The target is a DUF1330 domain-containing protein from Gammaproteobacteria. Its binding site spans a largely nonpolar stretch of beta sheet and the helices and loops around it.

Target sequence: MIVISNFEVTKGYEVWKKAFESNEAMRQKNNVKVIAYGHEKGNESNVYTVVEMNSIEDKKLKEPNMIESRENAGVNHASLKITSLSE

We begin with a 91-residue helical minibinder: SMSIEELNKMFFKEVLRIMQAGLKEMIDTASVEEIKSYIYDQFAHMIIQFGDLPDSFYDILEKLQEEGITQEQMKEITKELLENIKKELAQ

Modelled complex:
């Protein structure tokens, strides 16, 4: 499924980006594929990520991604929007 | 400057503190579905940001997949998650 996340970062975008990119190996191990990421134009604290991953409501989270079968069945890939709140 | 390991530990603990505060507000006031949705959102955020969850958090996901979770059962699950968060913050 496709997951779009939106949240505020408090230590600056470049600091967040460095940490985020450092976890790519772990994401790949757990079948999380990063499609895109960045900040809102004109607001470097407002970050978006777009990933392809298995649903966490499914016990198959650690198995290979099965998104292809959902697409072929007409299931909408766009789904959960996750917003992280600052303190 | 901070190492990547130190940065990730800092961000991880920040996500945990936010989740802890939210769960403490919700445990006695929110519906089963509201708490479940919140936990799913926070766990998805952690997996996306860090690539994984602590093992004890996967145990919580297993419990959330049960049908017919009562308000009292959700309170117990939430207390367990709060204890798991406390242990992670202590590291």
């Amino acid at each position: 499924m496709i997951v779009i996340s939106n949240f505020e970062v408090t230590k600056g975008y470049e600091v967040w980006k460095k940490a985020f990119e450092s976890n790519e190996a772990m994401r790949q191990k757990n079948n999380v594929k990063v499609i895109a990421y960045g900040h809102e134009k004109g607001n470097e604290s407002n970050v978006y990520t777009v990933v392809e991953m298995n649903s966490i409501e499914d016990k198959k989270l650690k198995e290979p991604n099965m998104i292809e079968s959902r697409e072929n069945a007409g299931v909408n890939h766009a789904s959960l929007k996750i917003t992280s709140l600052s303190e | 400057s901070m190492s990547i390991e130190e940065l990730n530990k800092m961000f991880f603990k920040e996500v945990l503190r936010i989740m802890q505060a939210g769960l403490k507000e919700m445990i006695d006031t929110a519906s089963v579905e509201e708490i479940k949705s919140y936990i799913y959102d926070q766990f998805a955020h952690m997996i996306i940001q860090f690539g994984d969850l602590p093992d004890s958090f996967y145990d919580i996901l297993e419990k959330l997949q049960e049908e017919g979770i009562t308000q009292e059962q959700m309170k117990e699950i939430t207390k367990e998650l709060l204890e798991n968060i406390k242990k992670e913050l202590a590291q």

The binder's first helix lies along target V15, A19 and S22. Its second reaches the sheet at target V3, F7, V51 and M53, and its third meets the loop around target E57. Every structure and outcome here is computed, and none has been measured. Residues belong to the binder unless marked as the target's, and each mutant is compared with the working design, the best so far.

## Mutant 1: position 18

I18, in the first helix, has no steady contact with the target. What happens with I to V at position 18?

Prediction: The mutant ranks about level, and the change is not kept. The pose shifts, but valine finds no lasting partner either, so the lost methyl group seems to matter little.

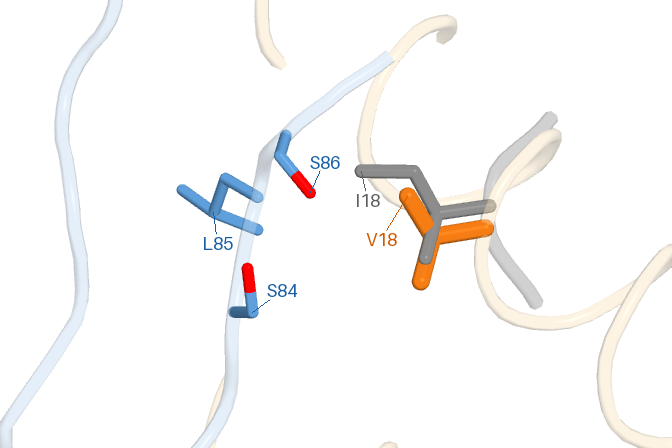
I to V at position 18 near target S84, L85 and S86, with the old side chain gray, the new one orange and target residues blue. These views use one predicted model apiece and draw its polar contacts as dashes; a bond that most other predictions lack is treated as absent in the text.

## Mutant 2: positions 49 and 50

In the second helix, Q49 rests on target F7 and hydrogen-bonds to target W16, while F50 grazes target N23 and M26. How do Q to R at position 49 and F to M at position 50 fare?

Prediction: The pair ranks worse. R49 keeps backbone hydrogen bonds with target N23 and R27 but loses target F7 and W16, and M50 stays marginal. Arginine may fit poorly where a neutral amide sat, though either change could be responsible.

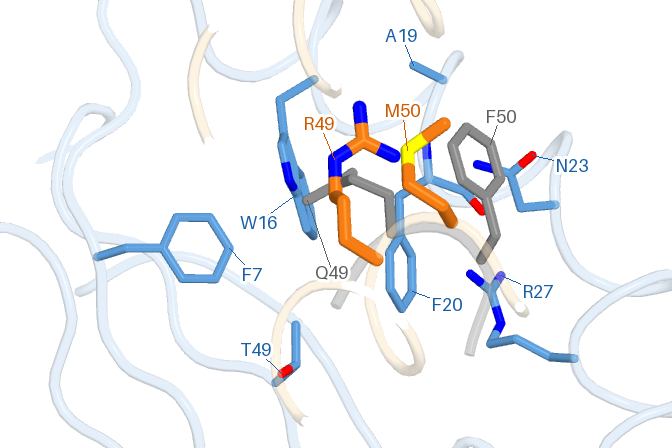
Q to R at position 49 and F to M at position 50, with target F7, W16, N23 and R27.

## Mutant 3: positions 41, 48 and 65

D41 brushes target L80 and I82, I48 nestles against target V3, V51 and M53, and Q65 hydrogen-bonds to the backbone of target E57. What follows from D to H at position 41, I to L at position 48 and Q to L at position 65?

Prediction: This mutant comes out far behind. H41 meets target L80, but L48 trades target V3 and M53 for T49, and L65 cannot form the hydrogen bond. Either loss could contribute.

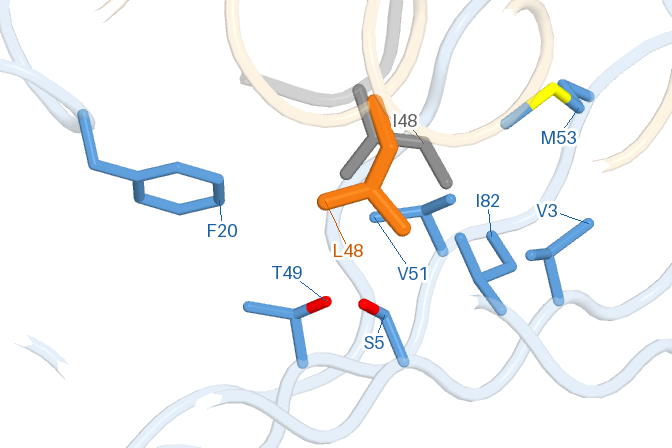
I to L at position 48, with target V3, T49, V51 and M53.

## Mutant 4: positions 52 and 61

Loop residue D52 leans on target M26, and L61 in the third helix just reaches target I56. What about D to P at position 52 with L to Y at position 61?

Prediction: They underperform badly in silico. Y61 gains a hydrogen bond to the backbone of target I56, but I47, I48 and G51 lose target M53, V3 and N30, respectively. Proline may constrain the loop, or the larger tyrosine may disturb nearby packing.

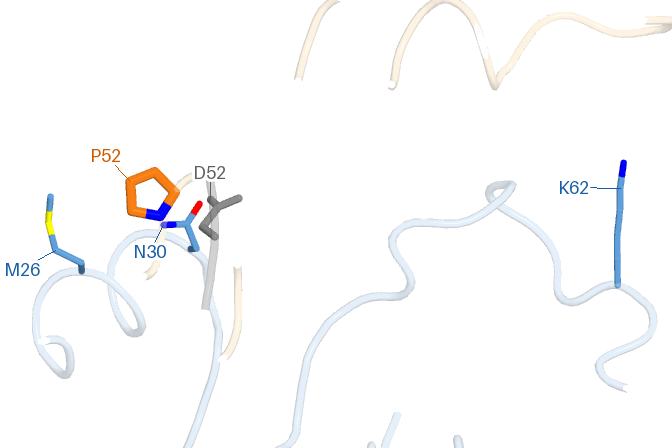
D to P at position 52, with target M26, N30 and K62.

## Mutant 5: position 40

Y40 in the second helix lies against target I56 and E57. Does Y to T at position 40 make a difference?

Prediction: The ranking hardly moves, and tyrosine stays. Threonine reaches both partners in a shifted pose, suggesting that the ring is dispensable.

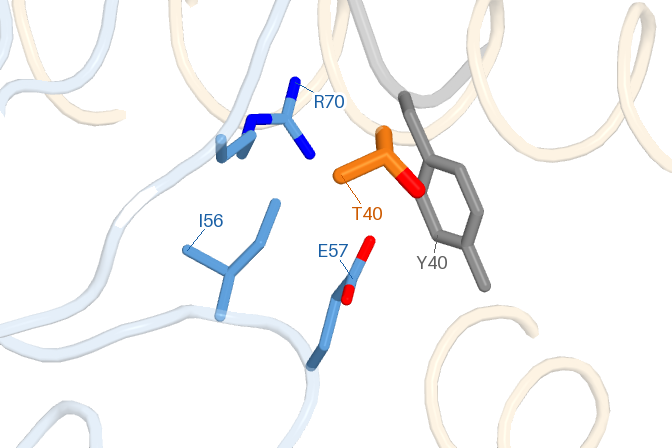
Y to T at position 40, with target I56, E57 and R70.

## Mutant 6: positions 11, 47 and 48

F11 in the first helix covers target K11, V15, W16 and A19, while I47 and I48 share target M53. Where do F to M at position 11 and I to V at positions 47 and 48 leave us?

Prediction: They roughly tie with the working design, which stands. M11 and V48 touch fewer residues, while V47 adds target L61 and L7 adds target A19. Gains may offset losses among these nonpolar side chains.

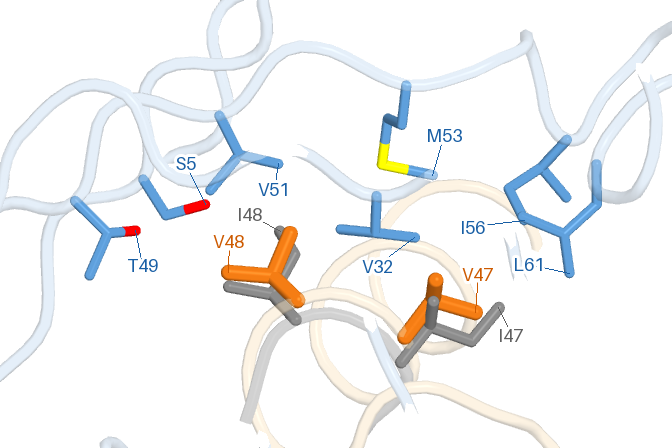
I to V at positions 47 and 48, with target V51, M53 and L61.

## Mutant 7: positions 11 and 14

F11 sits against the target helix at V15, W16 and A19, whereas E14 has no stable partner. What do you expect from F to S at position 11 and E to N at position 14?

Prediction: The mutant comes out behind. Neither new residue holds a contact, and the pose moves. Position 11 may prefer a nonpolar side chain, though its effect is not isolated.

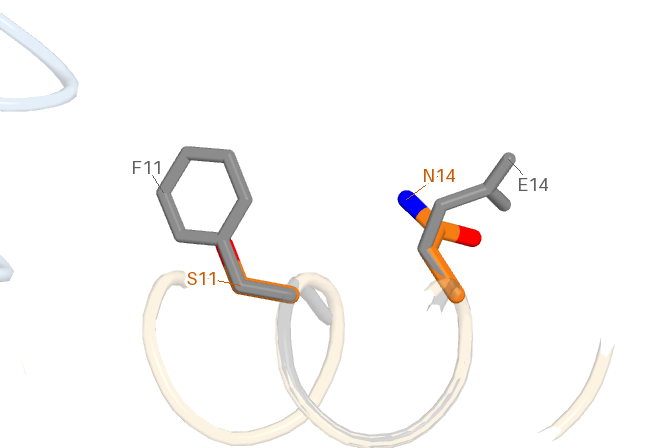
F to S at position 11 and E to N at position 14, with the old binder overlaid on the new pose and no target residue near enough to draw.

## Mutant 8: position 50

F50 only skims target N23 and M26. What does the added hydroxyl of F to Y at position 50 do?

Prediction: It ranks worse. Tyrosine remains peripheral, the pose shifts, and D52 gains a hydrogen bond to target N30. These contacts do not explain the decline.

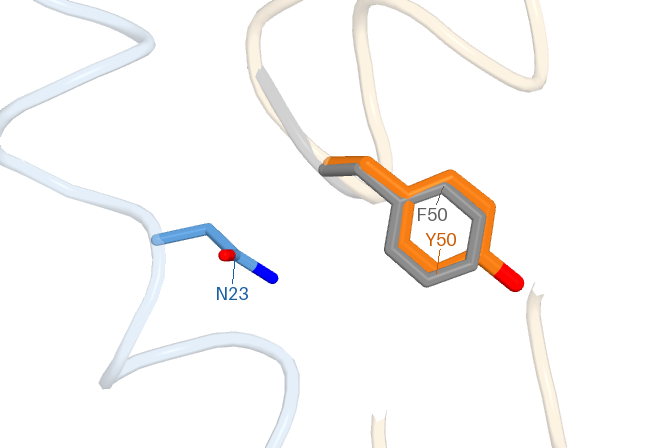
F to Y at position 50, beside target N23.

## Mutant 9: positions 11 and 41

F11 spreads across target K11, V15, W16 and A19, and D41 lightly touches target L80 and I82. How do F to L at position 11 and D to N at position 41 compare?

Prediction: The pair outperforms the working design in silico, and both changes carry forward. L11 merely grazes target A19, which L7 now contacts, and N41 grazes target L80. The contacts offer no clear explanation, though removing the charge at position 41 may help.

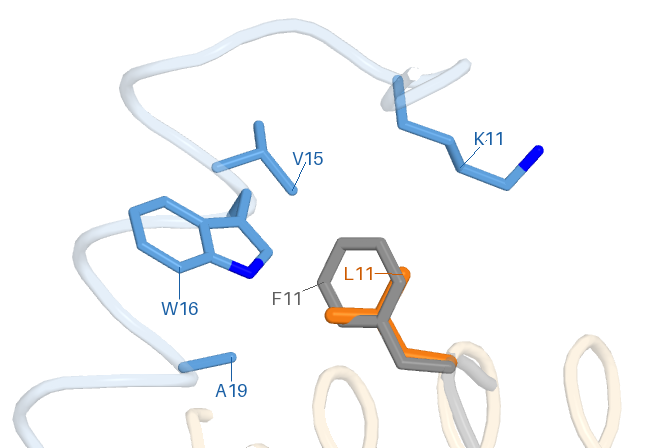
F to L at position 11, with target K11, V15, W16 and A19.

## Mutant 10: position 51

G51, just past the second helix, makes a backbone hydrogen bond to target N30. What comes of G to T at position 51?

Prediction: The ranking is far worse. T51 keeps that bond and adds target N23 and M26, but Y40, D52 and Q65 lose target I56, M26 and K59, respectively. The turn probably depends on glycine's small size or backbone freedom.

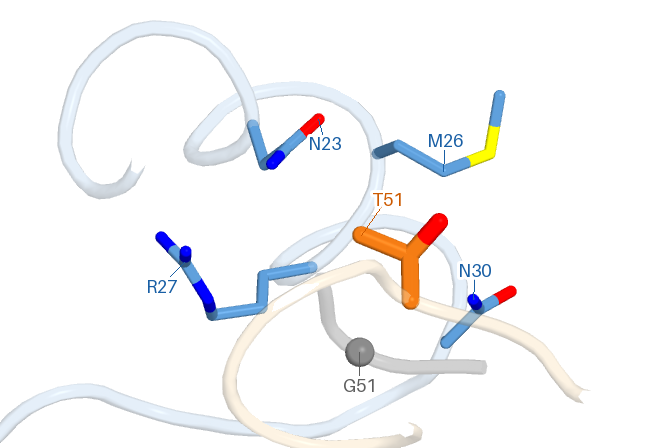
G to T at position 51, with target N23, M26, R27 and N30.

## Mutant 11: position 48

I48 sits on the nonpolar patch of target V3, V51 and M53. How does that patch receive I to F at position 48?

Prediction: Phenylalanine falls far behind. Its ring keeps target V51 but exchanges target V3 and M53 for S5 and F7, while Q49 loses target F7. The ring seems too bulky for the original seat.

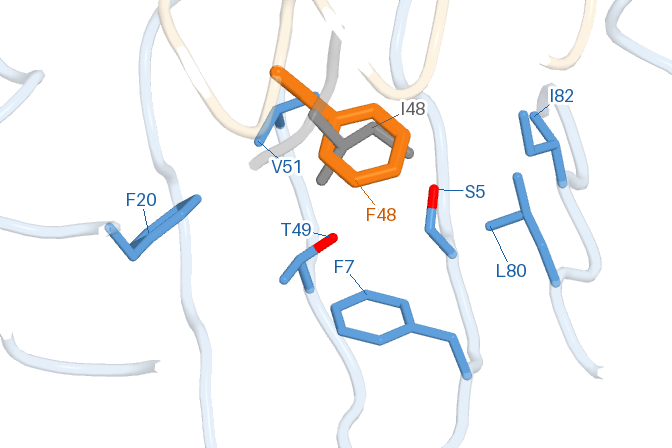
I to F at position 48, with target S5, F7 and V51.

## Mutant 12: positions 29, 42 and 88

T29 in a loop, Q42 in the second helix and E88 in the fourth all lack steady target contacts. What about T to S at position 29, Q to F at position 42 and E to L at position 88?

Prediction: This mutant comes out ahead and becomes the working design. None of the new residues holds a steady contact, so the interface does not explain the gain. An effect on the binder's own fold is possible.

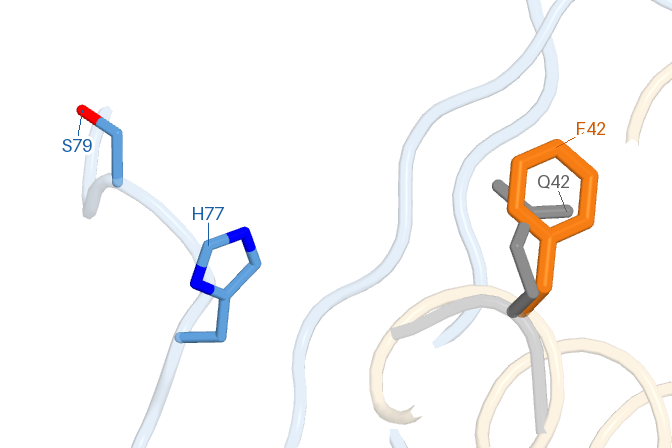
Q to F at position 42, with target H77 and S79.

## Mutant 13: position 7

L7 in the first helix presses on target V15 and A19. Does L to V at position 7 alter the ranking?

Prediction: It is essentially a draw, so leucine remains. The shorter valine scarcely reaches either partner, but a new contact between Y58 and target L61 may compensate.

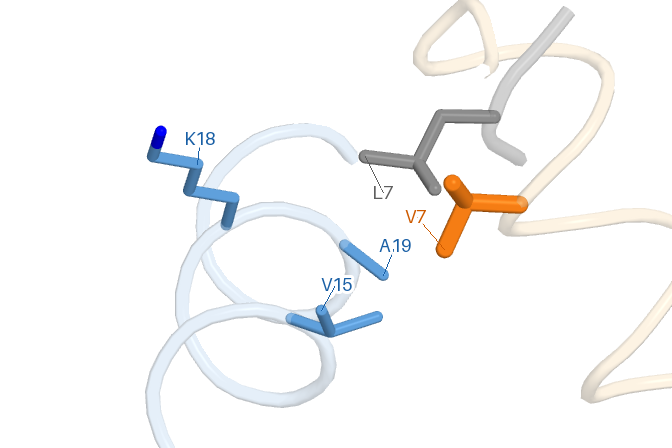
L to V at position 7, with target V15, K18 and A19.

## Mutant 14: position 48

Beside I48's partners, target V3, V51 and M53, lie the polar target residues S5 and T49. How does I to N at position 48 fare?

Prediction: It underperforms by a wide margin in silico. N48 hydrogen-bonds to both polar residues but gives up target V3 and M53. The new bonds probably cannot repay the lost packing and the cost of taking an amide out of water.

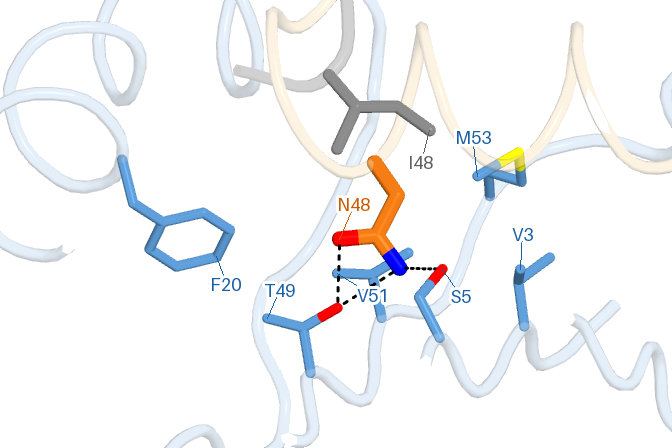
I to N at position 48, with target V3, S5, T49, V51 and M53.

## Mutant 15: positions 41, 43 and 46

Along the second helix, N41 and M46 now have no steady partners, and F43 brushes target I56. What follows from N to D at position 41, F to K at position 43 and M to I at position 46?

Prediction: Together they rank far worse. D41 and K43 make only glancing contacts, I46 holds none, and Y40 loses target I56 and E57. The new charges or altered internal packing may unsettle the helix.

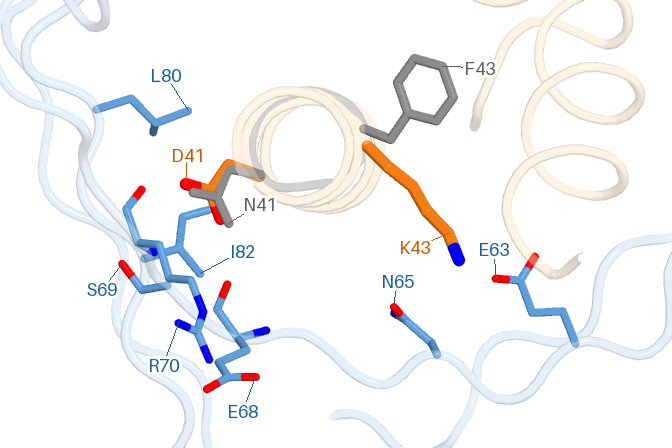
N to D at position 41 and F to K at position 43 near target E63, R70 and L80, with the old binder overlaid on the new pose.

## Mutant 16: position 47

I47 now sits at the edge of contact with target R27, V32, M53, I56 and L61. What happens with I to F at position 47?

Prediction: Phenylalanine ranks better and joins the working design. It settles against target N30, V32, M53, L61 and K62, although D52 loses its hydrogen bond to target N30. The ring likely fills a mostly nonpolar hollow that isoleucine left open.

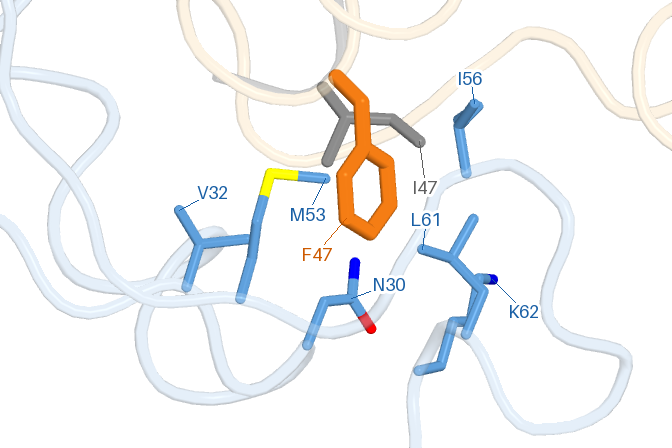
I to F at position 47, with target N30, V32, M53, L61 and K62.

## Mutant 17: position 47

F47 touches target V32, M53 and L61, with target K59 and K62 close by. How does a negative charge do here, through F to E at position 47?

Prediction: The mutant lands far behind. E47 forms a salt bridge with target K59, but of the ring's partners it keeps only target V32. The charge pair apparently cannot replace broad nonpolar packing.

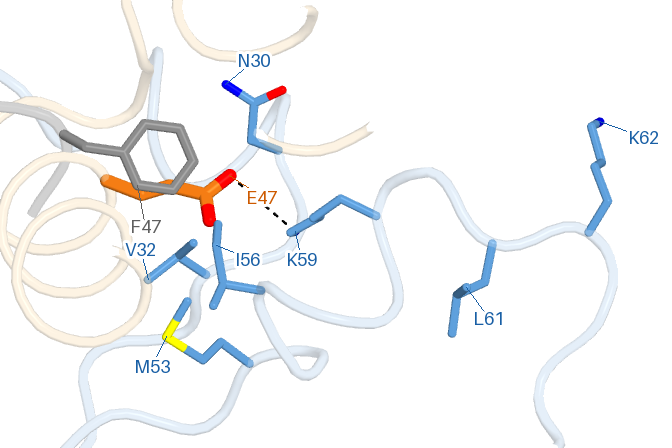
F to E at position 47, with target V32, M53, K59 and K62.

## Mutant 18: positions 4, 43 and 61

I4 in the first helix rests on target K18 and S22, while F43 and L61 both meet target I56. What do I to E at position 4, F to L at position 43 and L to V at position 61 bring?

Prediction: The combination underperforms heavily in silico. E4 loses target K18 despite their opposite charges. V61 still reaches target I56, but L43 hardly does, and Y40 and A44 lose it. Looser packing in either region could be the cause.

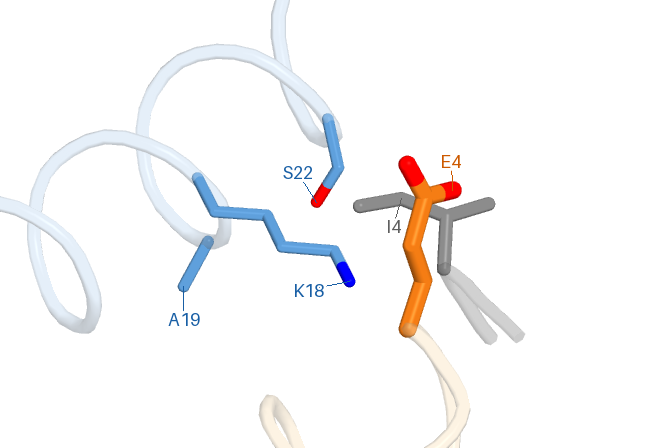
I to E at position 4, with target K18, A19 and S22.

## Mutant 19: positions 40 and 47

Y40 contacts target I56 and E57, and F47 spans target N30, V32, M53, L61 and K62. Where do Y to I at position 40 and F to K at position 47 rank?

Prediction: They rank far worse. K47 reaches target V32, M53 and I56 but loses the ring's other partners, and positions 40, 43 and 44 all lose target I56. Lysine is probably a poor substitute for the ring, though I40 may share the blame.

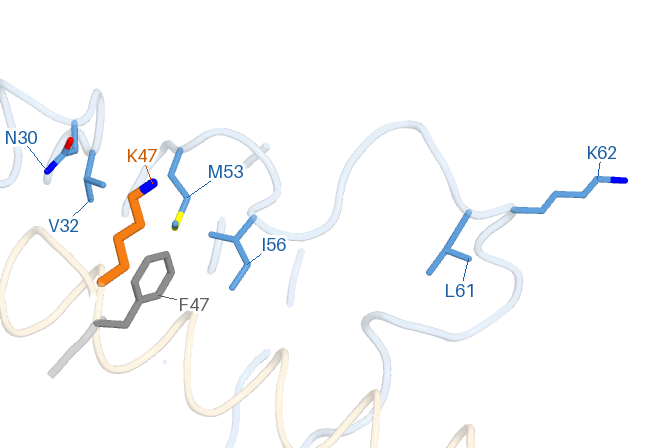
F to K at position 47, with target V32, M53, I56 and L61.

## The final design

Mutant 16 is the best overall, and it comes out far ahead of the start in the prediction. It carries F to L at position 11, T to S at position 29, D to N at position 41, Q to F at position 42, I to F at position 47 and E to L at position 88.

Final sequence: SMSIEELNKMLFKEVLRIMQAGLKEMIDSASVEEIKSYIYNFFAHMFIQFGDLPDSFYDILEKLQEEGITQEQMKEITKELLENIKKLLAQ

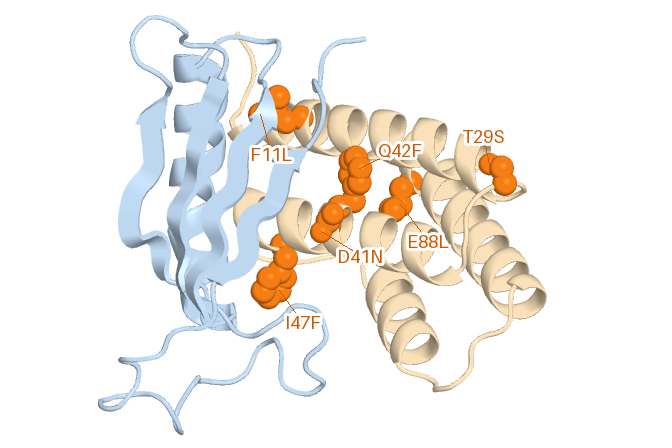
The whole final complex, with the target pale blue, the binder pale orange and side chains that differ from the start as orange spheres.

So what does this target want? The predictions favor an interface centered on the end of the second helix. Position 47 does best with an aromatic ring against target V32, M53 and L61, and position 48 with isoleucine on target V3, V51 and M53. Glutamine at 49 supplies a hydrogen bond to target W16, and glycine at 51 suits the turn beside target N30.

Around that center, the favored design sets nonpolar I4 and L7 against the target helix, hydrogen-bonds N8 to target S22 and N23, and surrounds target I56 with Y40, F43, A44 and L61. Positions 7, 18 and 40 tolerate smaller side chains.

The predictions argue against charge at 47, a ring or a polar amide at 48, tyrosine at 50 and threonine at 51. They favor keeping the central nonpolar packing over trading it for a hydrogen bond or salt bridge.